This post follows a 63-residue minibinder as it is edited against DNA-binding transcriptional regulator YbjK from Actinomycetes. The parent sequence is the best design so far, at first the starting design.

Target sequence, possibly one domain of the protein: MTSIGDRRTQVLETAVELVGTRGVRALTHGRIDERSGLPKGSTSNYFRTRAALLAGVCDWIVEQELAELDPSFRPATVEELVVGLSRGIEALTGPARTRTAARLALFLEASHDAELRTAISRGRMMMEAILTAALARLGARDPDVAAAAVAACSEGIILHRVVRHVEIDPYPVIDLVVRAAVGYPGPLPRP

Starting binder sequence: MDKILKRKRIKLILLEYFYWVVVIYFIANNSSSSSSSSSKKKKNNKKLKKLVEEFLKELKEYS

Predicted structure:
Amino acid sequence: MTSIGDRRTQVLETAVELVGTRGVRALTHGRIDERSGLPKGSTSNYFRTRAALLAGVCDWIVEQELAELDPSFRPATVEELVVGLSRGIEALTGPARTRTAARLALFLEASHDAELRTAISRGRMMMEAILTAALARLGARDPDVAAAAVAACSEGIILHRVVRHVEIDPYPVIDLVVRAAVGYPGPLPRP
Amino acid sequence: MDKILKRKRIKLILLEYFYWVVVIYFIANNSSSSSSSSSKKKKNNKKLKKLVEEFLKELKEYS
């Protein structure tokens, strides 16, 4: 729990920084040792293989993100949802931007593996079903379209704040889209 | 890919969507419009809770 735990944490934090700033391919034992100022071989004392290192990085990102969630957040209205989404986006793309970049890099890299693509599709389908049902509860007139709009908008803001290093204010954009999505009556008949 | 790594990758993938589940799950559990709800609203609440439970079960399997 002492200096060994501190060193392992230092390795993982450096690894997340490398992935988030240079991509998954940049993650090597040597680069972590060099970047951390640790003696050669230090990272392999904690993570013997690249697979073990990547698994540790995944666990570390999950642990940090779960620790930062507010379990007392309970939005009951459209306005509370807008505030919650906006705050969540700011937290993920402000102080946690590099970690979120690492997660996105790993997410994109996963698309090259058929089994991981299956997990991506299944997770997305479950999230969309949940978002659709939640927006219906909040009064959305066309919940499928509302869910698609809210998800696309939120994901777009996250992407641009992470990739372009810009400070887009999420609140007015999220507010516009969520209110419009809930009130949207459905598409007009096509000619 | 290494079997352990793949499981950790899947957990991280599901976490991409976990933010949404947490935010929305708490909407579903808000009791401000309680038991006097219409039959249709009552069915929507049960569906939402079931979907959230399925997601949490999926996430737990990769712990």

Every structure here, and every effect on binding, comes from computation, not from an experiment.

## Positions 11, 19, 22 and 54

What happens when K11N + Y19W + V22A + E54I are made together? On the binder's helix 1, Tyr19 rests on the target's Gly88 and Val22 on its Leu69, while Lys11 lightly meets Val62. On helix 2, Glu54 just reaches Met126.

Predicted binding is reduced, and the parent sequence stays. The variant has no reliable modelled pose, so its new contacts can't be read. One possible factor is that alanine offers Leu69 less nonpolar surface than valine.

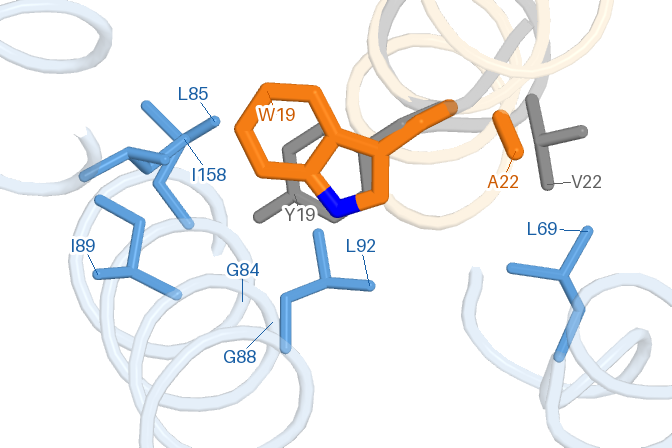
Y19W and V22A near the target's Leu69, Gly88 and Leu92, laid onto the earlier pose, with old side chains gray, new ones orange and target residues blue. Dashes in these pictures mark polar contacts in a single prediction; the description keeps to bonds found in a majority of the models.

## Positions 21, 24 and 44

Can helix 1 be trimmed with V21A + I24V while helix 2 takes N44L? The binder's Val21 packs against the target's Ile130 and Ile24 against Leu131. Asn44 has no lasting contact.

The variant ranks lower and is set aside. Its pose is too uncertain to show replacement contacts. Both helix 1 edits shrink a nonpolar side chain facing a nonpolar residue, which may weaken the packing.

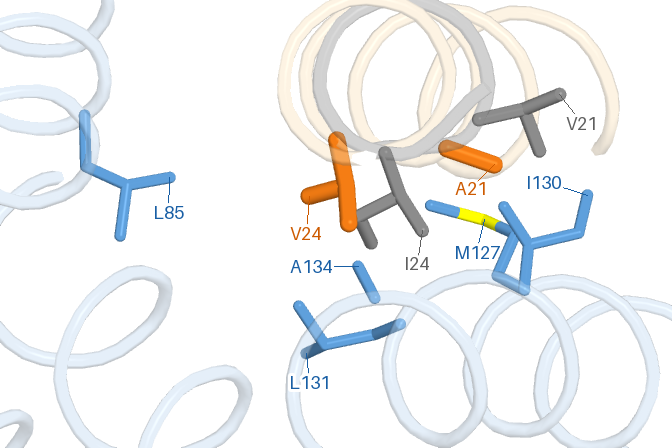
V21A and I24V beside the target's Ile130 and Leu131.

## Positions 48, 51 and 58

How does helix 2 respond to L48F + L51Q + E58S? The binder's Leu48 sits against the target's Ile130, Ala133 and Ala134, and Leu51 against Ala129 and Ile130. Near the helix end, Glu58 forms a salt bridge with Arg122.

The combination is predicted to be harmful, so the parent sequence is kept. No trustworthy pose emerges. Glutamine puts a polar group against nonpolar residues and serine can't keep the salt bridge; either could contribute.

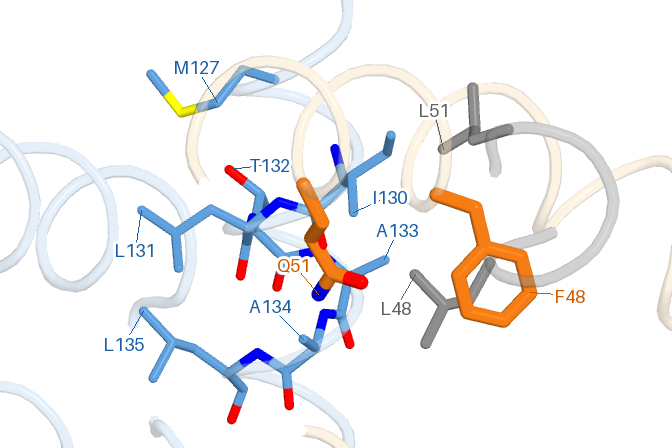
L48F and L51Q near the target's Ile130, Ala133 and Ala134, laid onto the earlier pose.

## Positions 14, 16 and 19

Does helix 1 accept L14V + E16R + Y19F? The binder's Glu16 pairs with the target's Arg103 and touches Phe107. Tyr19 lies on Gly88, and Leu14 only grazes Ala119 and Gly123.

Predicted binding is reduced, and none of these edits carries forward. The new contacts remain unresolved. A likely problem is charge: E16R sets one arginine near another.

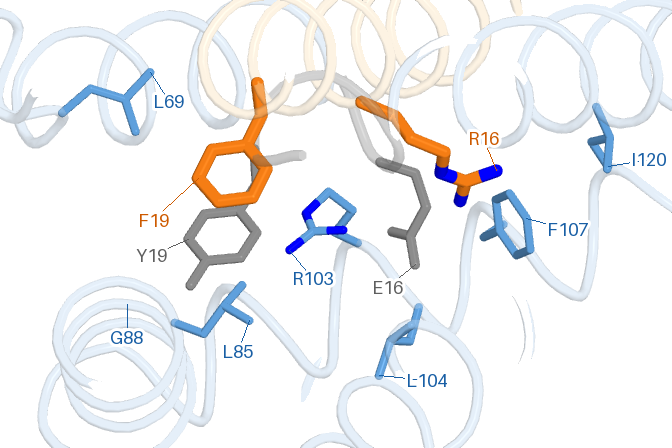
E16R and Y19F near the target's Gly88, Arg103 and Phe107, laid onto the earlier pose.

## Positions 5, 6, 9 and 51

What do L5F + K6R + R9E + L51M do? At the start of helix 1, the binder's Leu5 packs on the target's Ala51, Leu54 and Ala55. Lys6 forms salt bridges with Asp113 and Glu115, and Arg9 pairs with Glu109 while its side chain hydrogen-bonds to the backbone of Leu106. On helix 2, Leu51 covers Ala129 and Ile130.

This variant ranks lower, leaving the parent sequence in place. The model gives no dependable view of the altered interface. R9E plausibly hurts by placing a negative charge near Glu109.

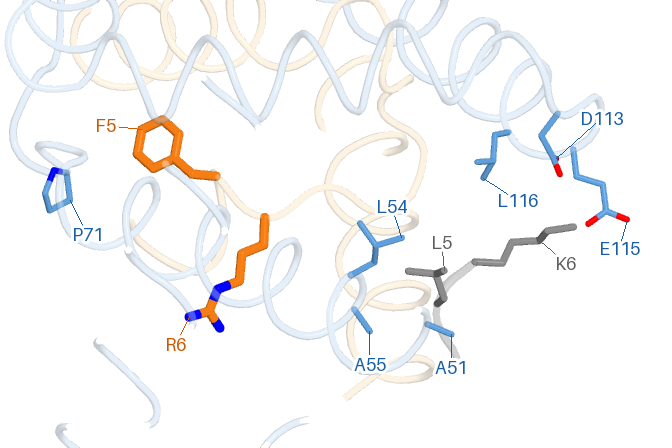
L5F and K6R near the target's Leu54, Asp113 and Glu115, laid onto the earlier pose.

## Positions 9, 48 and 54

What if position 9 becomes nonpolar, in R9I + L48M + E54Q? The binder's Arg9 has the salt bridge and hydrogen bond just described, and also packs on the target's Cys58 and Leu116. Leu48 lies against Ile130, Ala133 and Ala134; Glu54 hardly meets Met126.

Predicted binding is reduced, and the parent sequence remains. With no secure pose, the contacts can't show which of the three edits matters.

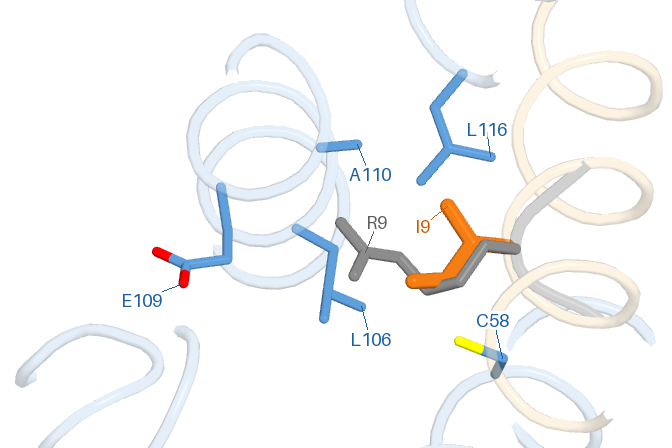
R9I near the target's Leu106, Glu109 and Leu116.

## Positions 16, 30 and 54

Is the charge at position 16 needed? E16Q + N30Y + E54V removes it from helix 1, where the binder's Glu16 pairs with the target's Arg103. Asn30, in the loop, and Glu54, on helix 2, make only faint contacts with Arg74 and Met126.

Predicted binding is essentially unchanged, so the parent sequence is retained. Gln16 still packs on Arg103 and Phe107, and the binder's backbone at Leu12 gains a hydrogen bond to Arg103. Those contacts may offset the lost salt bridge. Tyr30 and Val54 still touch the target only lightly.

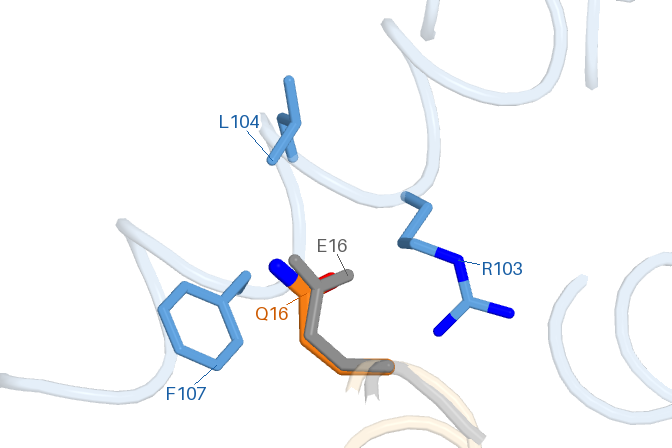
E16Q near the target's Arg103 and Phe107.

## Positions 5, 15 and 26

Would a larger ring at one end of helix 1 suit the site, in L5W + L15V + F26L? The binder's Leu5 packs on the target's Ala51, Leu54 and Ala55. Leu15 meets Val62, Glu65 and Leu66, and the loop's Phe26 brushes Phe73 and Arg74.

The variant ranks lower and is not kept. Its contacts can't be assigned with confidence. Tryptophan may simply be too large for the place leucine fills.

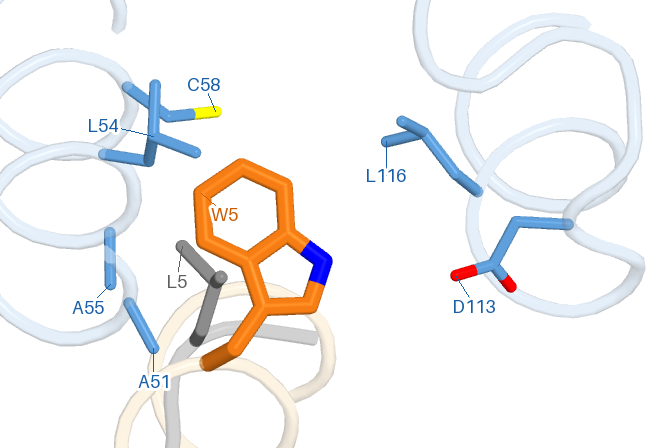
L5W near the target's Ala51, Leu54 and Ala55.

## Positions 13, 26, 51 and 55

How sensitive is the nonpolar packing to I13V + F26L + L51Y + F55W? The binder's Ile13, on helix 1, touches the target's Phe107, Leu116, Ala119 and Ile120. On helix 2, Leu51 lies on Ala129 and Ile130, and Phe55 on Met126 and Ile130. Phe26 has slight loop contacts with Phe73 and Arg74.

The set is predicted to be harmful, and the parent sequence stands. No clear pose replaces the old one. Valine's smaller side chain may cover less of the surface around Phe107.

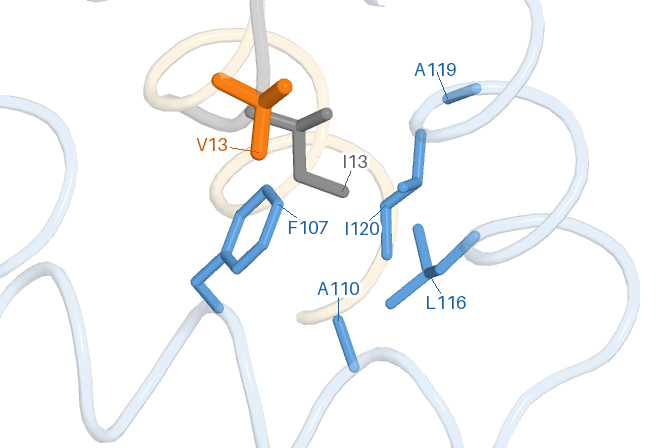
I13V near the target's Phe107, Leu116 and Ile120, laid onto the earlier pose.

## Positions 8, 9, 13 and 55

What follows from K8L + R9A + I13Q + F55A? On helix 1, the binder's Lys8 and Arg9 form salt bridges with the target's Asp59 and Glu109, while Ile13 packs around Phe107 and Leu116. Phe55, on helix 2, covers Met126 and Ile130.

Predicted binding is reduced, so all four edits are dropped. The new interface can't be read reliably. I13Q probably costs something by placing a polar group among nonpolar residues.

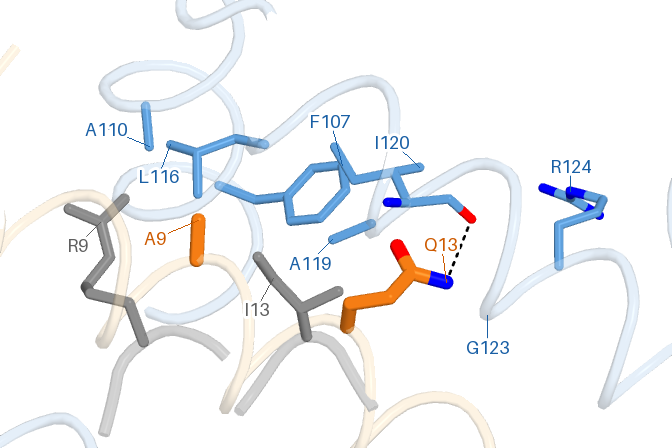
R9A and I13Q near the target's Phe107, Leu116 and Ile120.

## Positions 12, 16, 44 and 58

Can nonpolar and aromatic side chains take over in L12F + E16F + N44L + E58Y? On helix 1, the binder's Leu12 packs on the target's Cys58, Ile61, Val62, Arg103 and Leu106, and Glu16 pairs with Arg103. On helix 2, Asn44 has no steady contact and Glu58 pairs with Arg122.

The variant ranks far higher and becomes the parent sequence, carrying all four edits. Phe12 adds Phe107 to its contacts, and its backbone hydrogen-bonds to Arg103. Phe16 reaches Leu92, Arg103 and Phe107; Leu44 packs on Ala136 and Arg137, and Tyr58 on Arg122 and Met126. The added nonpolar and aromatic surface probably helps, though the edits' shares can't be separated.

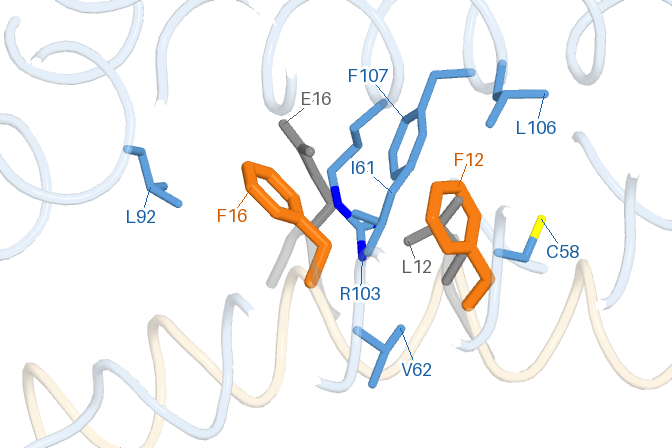
L12F and E16F near the target's Val62, Leu92, Arg103 and Phe107.

## Positions 12, 19, 26 and 58

What does added polarity do in F12Y + Y19K + F26D + Y58E? In the new parent sequence, the binder's Phe12 sits among the target's Cys58, Ile61, Val62 and Phe107. Tyr19 packs on Glu65, Leu69, Gly88 and Leu92, and its side chain hydrogen-bonds to the backbone of Gly88. Phe26 rests on Arg74, Tyr58 on Arg122 and Met126.

Predicted binding is strongly reduced, and the parent sequence is unchanged. No firm pose is available. Losing aromatic surface at three positions is a reasonable, but unseparated, explanation.

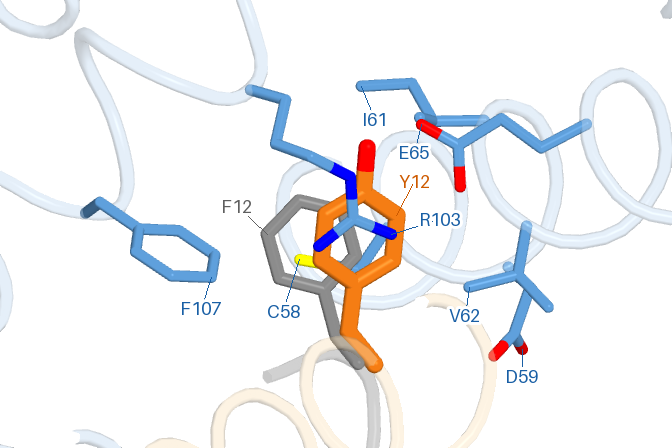
F12Y near the target's Ile61, Val62 and Phe107, laid onto the earlier pose.

## Positions 16, 23 and 45

Can glutamate return to position 16, in F16E + V23I + N45S? The binder's Phe16 packs on the target's Leu92, Arg103 and Phe107, and Val23 on Gly84 and Leu85. On helix 2, Asn45 hydrogen-bonds to Arg137.

This variant ranks far lower and is rejected. The modelled contacts are too unsure to interpret. Replacing phenylalanine with a charged side chain likely sacrifices packing on Leu92 and Phe107.

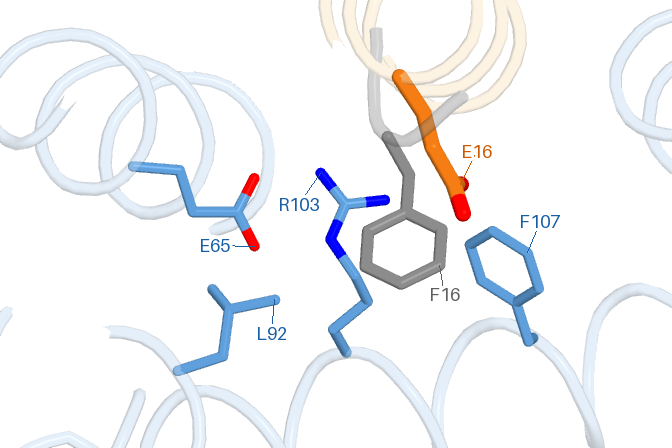
F16E near the target's Leu92, Arg103 and Phe107, laid onto the earlier pose.

## Positions 9, 23 and 27

What if R9I and V23I are combined with I27A? The binder's Arg9 pairs with the target's Glu109, hydrogen-bonds to the backbone of Leu106 and packs on Leu116. Val23 touches Gly84 and Leu85, while Ile27, in the loop, has no steady contact.

The combination is predicted to be helpful, and all three edits join the parent sequence. Ile9 keeps only Leu116, but Ile23 adds Leu69 to Gly84 and Leu85. Ala27 still makes no steady contact. Isoleucine's extra nonpolar surface at position 23 may contribute.

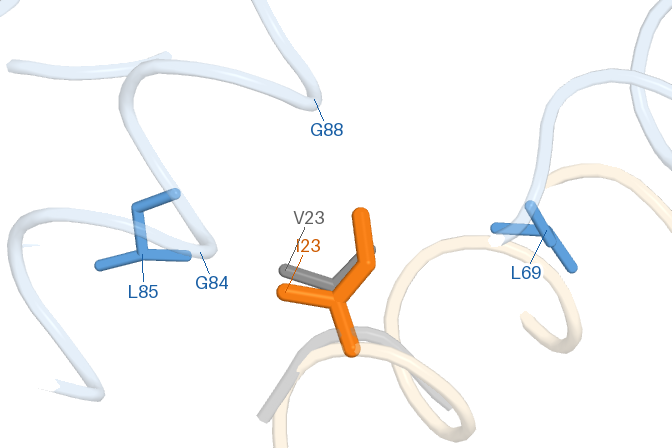
V23I near the target's Leu69, Gly84 and Leu85.

## Positions 12, 20 and 26

Are the large rings replaceable, in F12L + W20F + F26K? The binder's Phe12 packs from the target's Cys58 to Phe107. Trp20 covers Leu85, Gly88, Ile89, Leu92 and Ile158, and the loop's Phe26 meets Phe73.

Predicted binding is reduced, and the parent sequence stays. Leu12 loses Leu106, Phe107 and the backbone hydrogen bond to Arg103. Phe20 keeps only Leu92 and Ile158, and Lys26 moves to Arg74. Smaller side chains at 12 and 20 probably leave less nonpolar contact.

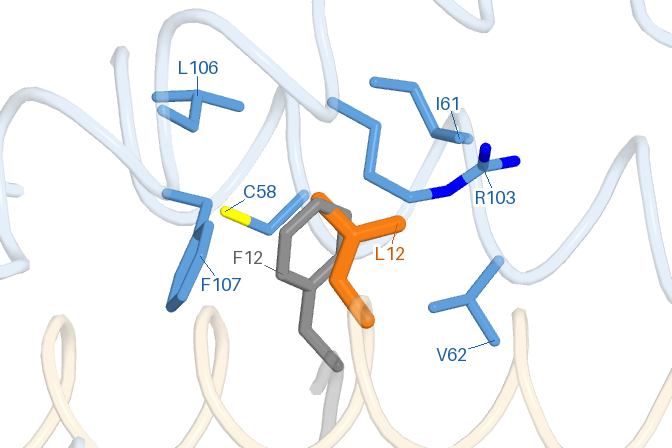
F12L near the target's Val62, Arg103, Leu106 and Phe107.

## What this target wants from a binder

The best design overall combines L12F + E16F + N44L + E58Y with R9I + V23I + I27A, and ranks far higher than the starting design.

Final binder sequence: MDKILKRKIIKFILLFYFYWVVIIYFAANNSSSSSSSSSKKKKLNKKLKKLVEEFLKYLKEYS

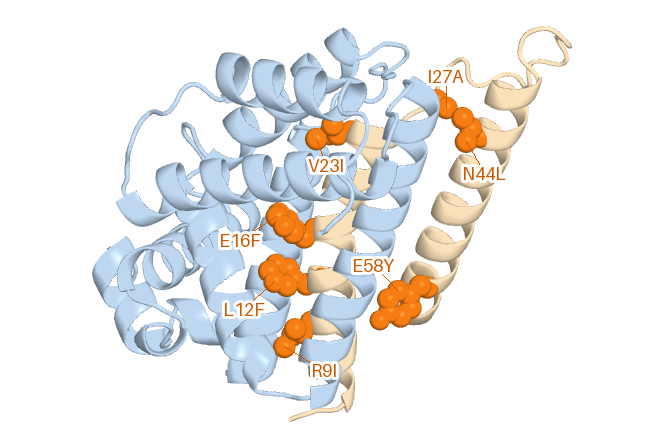
The whole final complex, with the target pale blue, the binder pale orange and the side chains that differ from the start as orange spheres.

The predictions favor a largely nonpolar helix 1. Phenylalanine at binder positions 12 and 16 suits the surface around the target's Val62, Leu92, Arg103 and Phe107, while Tyr19 and Trp20 cover the area around Gly88 and Leu92. Leu5, Ile13 and Ile23 fill smaller nonpolar sites. On helix 2, Leu48, Leu51 and Phe55 are best kept, with Leu44 and Tyr58 extending the contact.

Charge still has a place at the edge: Lys6 pairs with Asp113 and Glu115, and Lys8 with Asp59. Position 9 is less settled, since R9I appears in both a lower-ranking and a higher-ranking set.

The predictions advise against arginine or a return to glutamate at 16, polar replacements at 13 and 19, and smaller side chains at 12 and 20. Because edits were always tested together, these are leads for single-edit tests, not proven rules.